Biochemist: The target is a bacterial protein containing the C-terminal treble-clef zinc-finger domain of elongation factor G-binding proteins. Its site mixes greasy side chains, strand backbone and charges of both signs. How does a nanobody cover the first while satisfying the others?

Target: MFRIESEKELLRAFRSRDRKHVELPKGTQLPLFVRNYLSWVDPYGVRVFLVFVAPGGKQATGIAFRRDQQGDPALAPKMCDWCRTSTDAEIGLLTTDVDSKRRVGVNLCLDLRCGERLEAQADRSGRSLQDDTAQLIERMARFASEALGYAPGSDA

Starting nanobody: DVQLQESGGGSVQAGGSLTLSCTASGLNLRYAILGWYRQAPGKERELIATIGGDGDTDYKDSVQGRFIITRDNTGDNTKSTVTLQMNRLKPEDTAVYYCNTQRINHIEQTWGQGTRVTVSS

Predicted complex (target, then binder):
Amino acid sequence: MFRIESEKELLRAFRSRDRKHVELPKGTQLPLFVRNYLSWVDPYGVRVFLVFVAPGGKQATGIAFRRDQQGDPALAPKMCDWCRTSTDAEIGLLTTDVDSKRRVGVNLCLDLRCGERLEAQADRSGRSLQDDTAQLIERMARFASEALGYAPGSDA
Amino acid sequence: DVQLQESGGGSVQAGGSLTLSCTASGLNLRYAILGWYRQAPGKERELIATIGGDGDTDYKDSVQGRFIITRDNTGDNTKSTVTLQMNRLKPEDTAVYYCNTQRINHIEQTWGQGTRVTVSS
């Protein structure tokens, strides 16, 4: 299980362009534990943060998302692109800047509580939680690599 | 919501033992990380021991070998009892002890109200 010992270590997981936006909830105590990934929403509900360790990696990778609040709720996506859940989740477009000119987005659980939903699904259906979680982390890592330029399986 | 309640604090002579208990209740505690922190007068709160859902434990060096953390969950994983057996207590162990949990895959932490431990020299 991966541990984040300091706020400095946490911020280092994020790209320098994202660090000024990273905001811990008040009263957060270190160390923080990362079993598969770590997620949270900022106090204003605008940004969603993700920290995970890519398969084979030794360091944390951080992604800072914004919730896209535009669009018609009747046209909202029904399924999370990463965990594939379509029930009891609020699904929406999370975006992040690739660079100063490009932004990318994926349709995800707006709270990134995908792990809790996979646990519930495994309890009901007998699906392998371990396998479903590994697929979730692989999709996170692939997005980070292909869209944002992080090295696959980086141990930097 | 997760609810935490500590008990077992008190006064003891140096070299003595105490057992702290924390009852955790809430949905799906199977994977939660439960831990003990302490805060001595005038000092920052510090993590001293953790136990994961799989029973994996970790200890701060200053308590390693003297303190033992254990965990017992109900069969449906909606309730957990975490125990801290504290042996060979020293005056430096005097503090308020807090039970804590961090939700798996999330930054959210929940705290108990604390239980006071006093070790007399």

Structural biologist: Initially, its CDR3 pairs with the backbone of target S39, its I33, L47 and T50 gather around target F33, and its CDR1 reaches the helix bearing target E119. Numbering is sequential along each chain. All structures and outcomes here are computed predictions, not measurements. Each mutant is compared with the template, the best design so far.

Biochemist: Take G to D at position 52, N to G at position 105 and E to Y at position 108.

Structural biologist: In the binder, G52 has no steady contact, N105 hydrogen-bonds to target N36, Y37 and S39, and E108 forms a salt bridge with target R113. The mutant ranks worse. G105 keeps only the S39 bonds, D52 grazes target R35, and Y108 lies against target P25, W40 and R113. No single edit can be blamed.

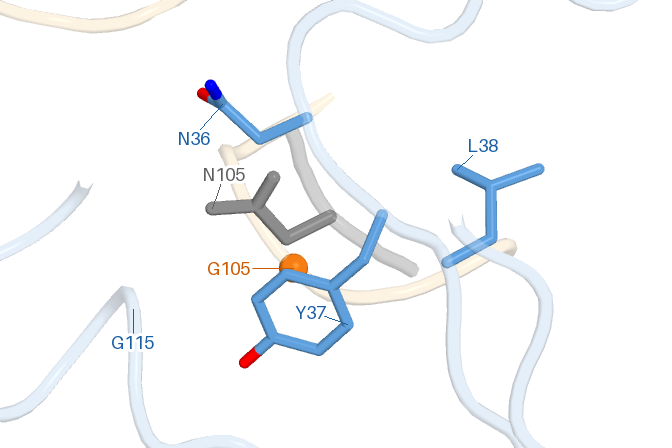
N to G at position 105 near target N36 and Y37, with old side chains gray, new ones orange and target residues blue. These views use one predicted model apiece and draw its polar contacts as dashes; the discussion ignores those that don't recur across predictions.

Biochemist: What about Y to F at position 31 with N to R at position 105?

Structural biologist: Binder Y31, in CDR1, rests on target E119 and L129, while N105 makes those hydrogen bonds. Predicted binding is reduced. R105 gains a salt bridge to target E119, but F31 leaves L129 and binder I107 loses its backbone bond to target S39. The new charge pair may not repay those losses.

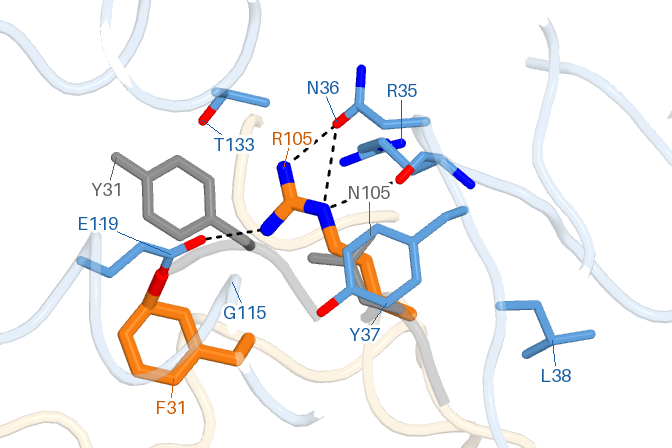
N to R at position 105 and Y to F at position 31, with target R35, Y37 and E119.

Biochemist: And N to D at position 28, R to F at position 103 and N to F at position 105?

Structural biologist: Besides N105's network, this involves N28's hydrogen bond to target E119 and R103's salt bridge to target E116. The calculation disfavors it. F105 packs against target Y37, G115 and E116, but F103 only brushes L38, and D28 sits near the like-charged E119. Removing a positive charge and adding a negative one probably suits this acidic helix poorly.

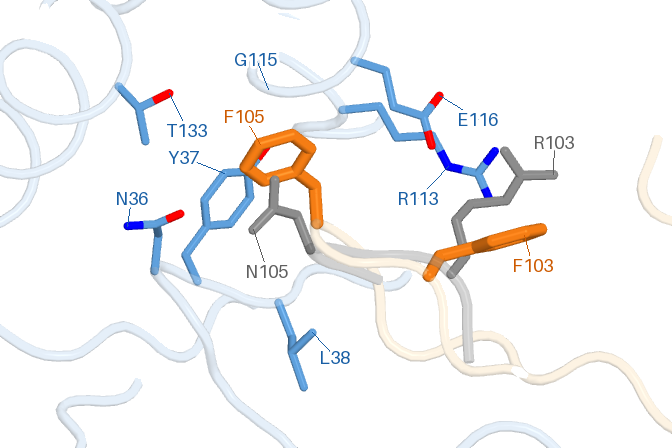
N to F at position 105 and R to F at position 103, with target Y37, L38 and E116.

Biochemist: Suppose the only edit is N to G at position 105.

Structural biologist: The template's asparagine engages target N36, Y37 and S39. The edit is predicted to be damaging. Glycine bonds through its backbone to Y37 and S39, but N36 is released, and binder I33 and Q102 lose target F33. The asparagine may help position this version of the loop.

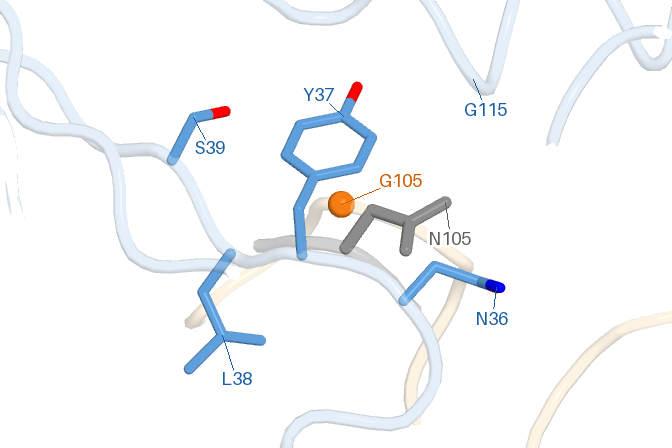
N to G at position 105 beside target N36, Y37 and S39.

Biochemist: Consider Y to F at position 31, N to I at position 105 and H to G at position 106.

Structural biologist: Binder Y31 touches target E119 and L129, N105 bonds along the target strand, and H106 packs and hydrogen-bonds with target R113. This ranks worse. I105 finds packing around target Y37, but G106 makes only glancing contacts, and both 105 and 107 lose their backbone bonds to target S39. Nonpolar contact seems a poor substitute for that pairing.

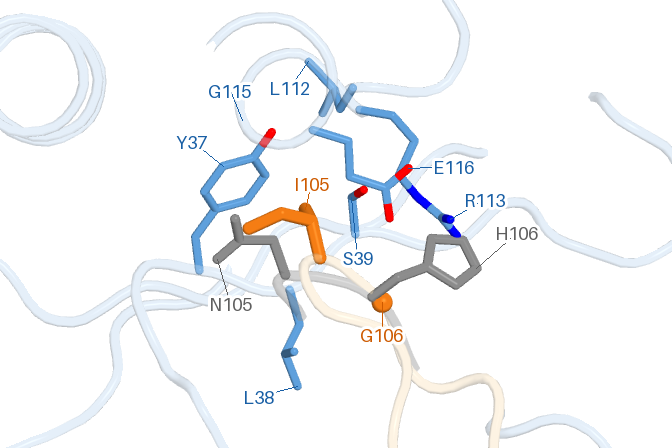
N to I at position 105 and H to G at position 106, with target Y37, S39 and R113.

Biochemist: How about N to G at position 105, I to P at position 107 and E to Y at position 108?

Structural biologist: Between N105 on the strand and E108 at target R113, binder I107 contacts target P25, T28, L32 and W40 and bonds to S39's backbone. Predicted binding is improved, and all three edits enter the template. G105 pairs with S39, P107 fits against P25, L32 and W40, and Y108 lies on P25 and W40 while bonding to target V41's backbone. Binder R103 switches its salt bridge to target E119. Proline may stiffen the loop enough to accommodate glycine, though the credit belongs to the combination.

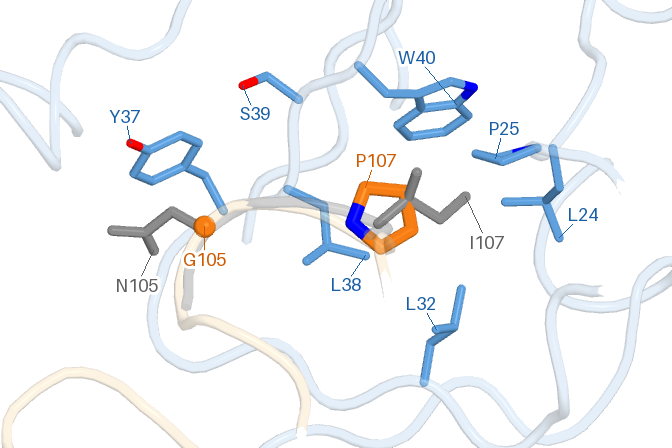
I to P at position 107 and N to G at position 105, with target P25, L32, S39 and W40.

Biochemist: What does Q to W at position 102 do?

Structural biologist: This CDR3 glutamine leans on target F33 and hydrogen-bonds to its backbone. The mutant ranks far worse. Tryptophan keeps the bond and reaches target M1 and R35, but the nanobody shifts: its I33 and T50 leave F33, and its L47 leaves target P31. The ring is probably too bulky here.

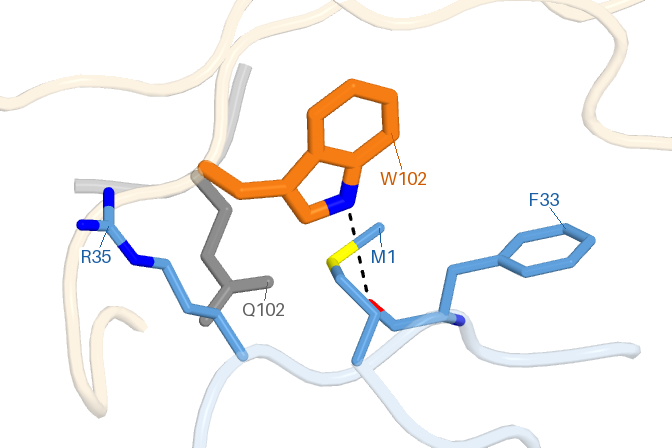
Q to W at position 102 near target M1, F33 and R35, with the old binder laid onto the new pose.

Biochemist: And G to D at position 52 alone?

Structural biologist: That CDR2 glycine has no lasting contact with the target. The edit is favored by the calculation and joins the template. Aspartate only skims target M1 and R35. A negative charge near arginine could help, but the contacts don't establish why.

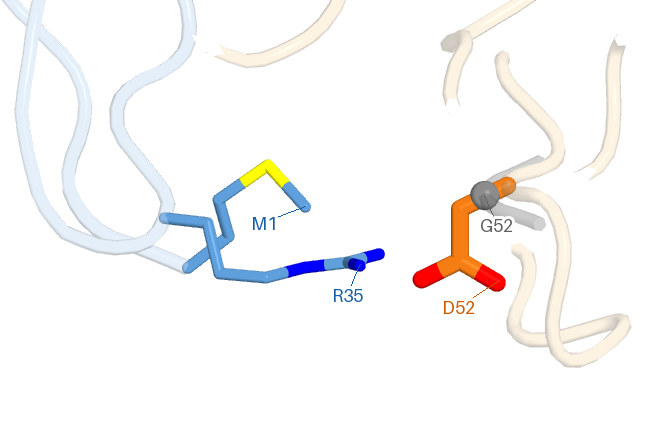
G to D at position 52 near target M1 and R35.

Biochemist: Take P to G at position 107.

Structural biologist: The template's proline nestles among target L24, P25, L32 and W40. Predicted binding is greatly reduced. Glycine regains a backbone bond to target S39 but gives up all that packing. Filling the hydrophobic patch, and perhaps restraining the loop, appears to matter more than this particular bond.

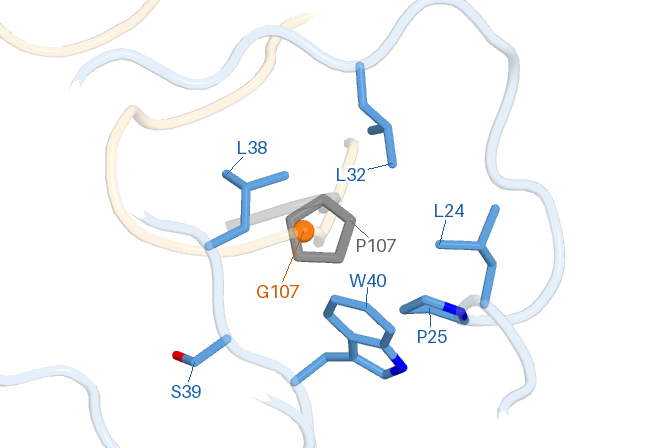
P to G at position 107 among target L24, P25, L32 and W40.

Biochemist: What of Y to V at position 31 with I to L at position 104?

Structural biologist: Binder Y31 now contacts target E119, D123 and L129, hydrogen-bonding to D123, and I104 in CDR3 touches target M1 and R35. Predicted binding is essentially unchanged, so the template stays. V31 scarcely reaches E119, while L104 adds target F33. A loss and a gain may cancel, or both may be small.

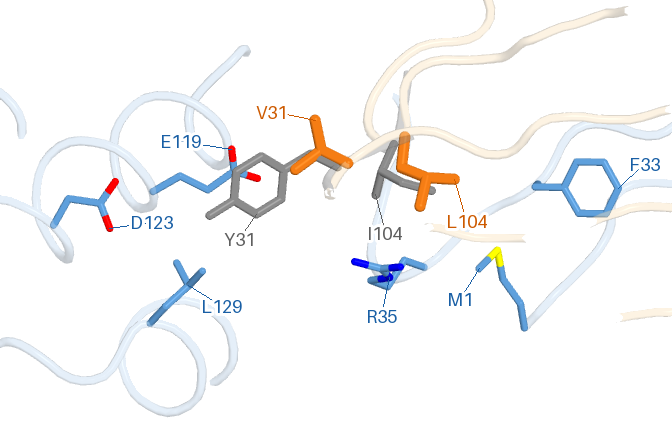
Y to V at position 31 and I to L at position 104, with target M1, F33, E119 and D123.

Biochemist: Suppose we take Y to E at position 108.

Structural biologist: The tyrosine covers target P25, W40 and R113 and bonds to V41's backbone. This reversal is disfavored by the calculation. Glutamate restores the R113 salt bridge and still touches P25, but loses W40 and V41. An aromatic ring seems to serve better here than an exposed charge pair.

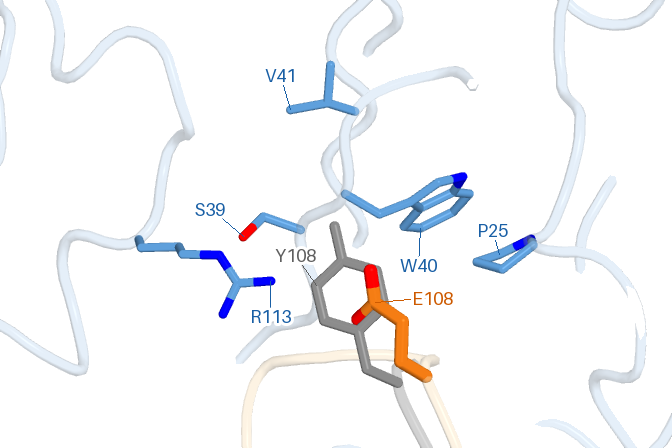
Y to E at position 108 with target P25, W40, V41 and R113.

Biochemist: How about N to D at position 28 with I to L at position 104?

Structural biologist: Binder N28 now just grazes target D123, and I104 rests on target M1 and R35. The pair is predicted to be advantageous, and both edits pass into the template. D28 has no steady contact, while L104 again adds target F33. Leucine's different branching offers a plausible reason, although neither edit appears alone.

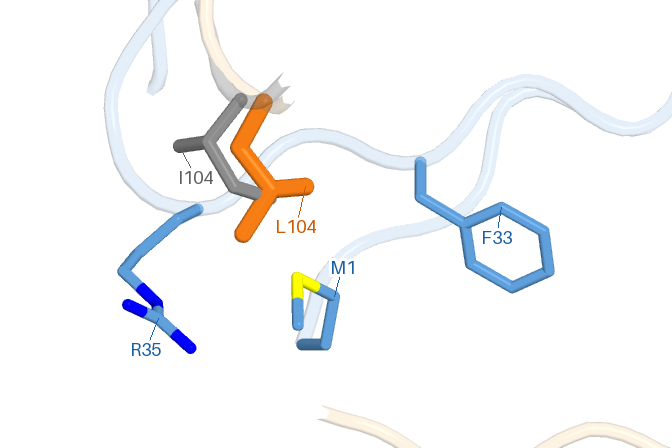
I to L at position 104 against target M1, F33 and R35.

Biochemist: And T to W at position 50?

Structural biologist: This CDR2 threonine sits against target F33. The edit is predicted to be tolerated, with no clear gain, and is not kept. Tryptophan also contacts F33, but binder D58 loses its salt bridge to target R3 and binder Q109 its packing on target Q29. Those losses may offset any benefit of the larger ring.

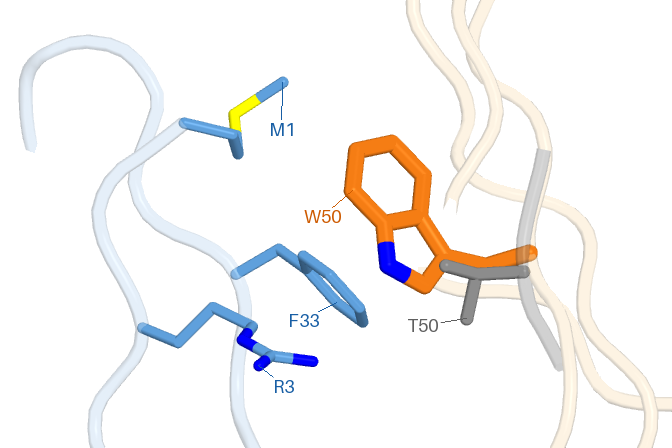
T to W at position 50 near target M1, R3 and F33.

Biochemist: Consider D to F at position 52 and D to T at position 58.

Structural biologist: In CDR2, D52 brushes target M1 and D58 pairs with target R3. The mutant ranks worse. T58 has no stable partner. F52 settles on target M1 and F33, while binder L104 loses both and binder I33 loses M1. The ring may simply displace existing packing, but its effect cannot be separated from the lost charges.

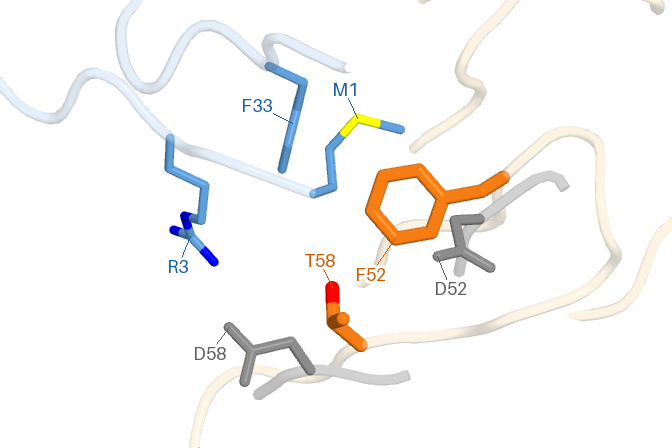
D to F at position 52 and D to T at position 58, with target M1, R3 and F33.

Biochemist: What about Q to N at position 102 with P to S at position 107?

Structural biologist: Binder Q102 holds target F33, and P107 sits against target P25, L32 and W40. The calculation strongly disfavors this mutant. It yields no reliable binding arrangement, so new contacts cannot be described. Shortening one anchor and making the other polar could weaken both.

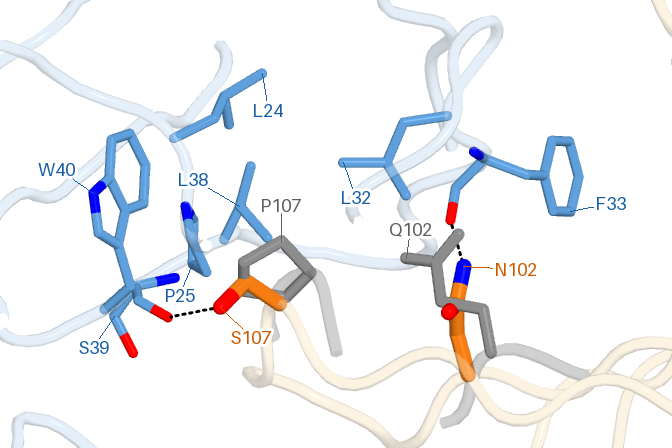
P to S at position 107 and Q to N at position 102, with target P25, L32, F33 and W40.

Biochemist: Which design comes out best overall?

Structural biologist: The template carrying D28, D52, L104, G105, P107 and Y108. It ranks far better than the start, and its interface is predicted with confidence.

Final nanobody: DVQLQESGGGSVQAGGSLTLSCTASGLDLRYAILGWYRQAPGKERELIATIDGDGDTDYKDSVQGRFIITRDNTGDNTKSTVTLQMNRLKPEDTAVYYCNTQRLGHPYQTWGQGTRVTVSS

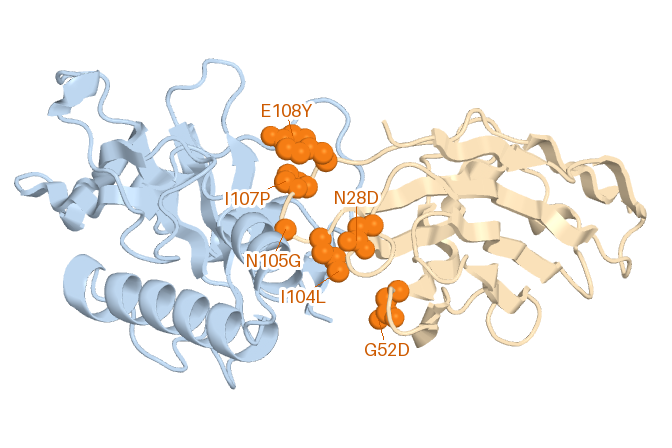
The whole final complex, with the target pale blue, the binder pale orange and side chains that differ from the start as orange spheres.

Biochemist: So what does this target want?

Structural biologist: The predictions favor covering two nonpolar patches while keeping backbone pairing with target S39. Target P25, L32 and W40 suit proline at binder 107, with tyrosine at 108 beside P25. Target F33 suits glutamine at binder 102, supported by I33, L47, T50 and L104. Glycine at binder 105 keeps the S39 pairing but is favored only alongside P107 and Y108.

At the edges, the favored design has aspartate at 52 and salt bridges from binder R30, R103 and D58 to target D123, E119 and R3, respectively, though none of those bridges is tested in isolation. The predictions argue against tryptophan at 102, glycine at 107 and glutamate in place of Y108, and show no gain from extra aromatic bulk around target F33.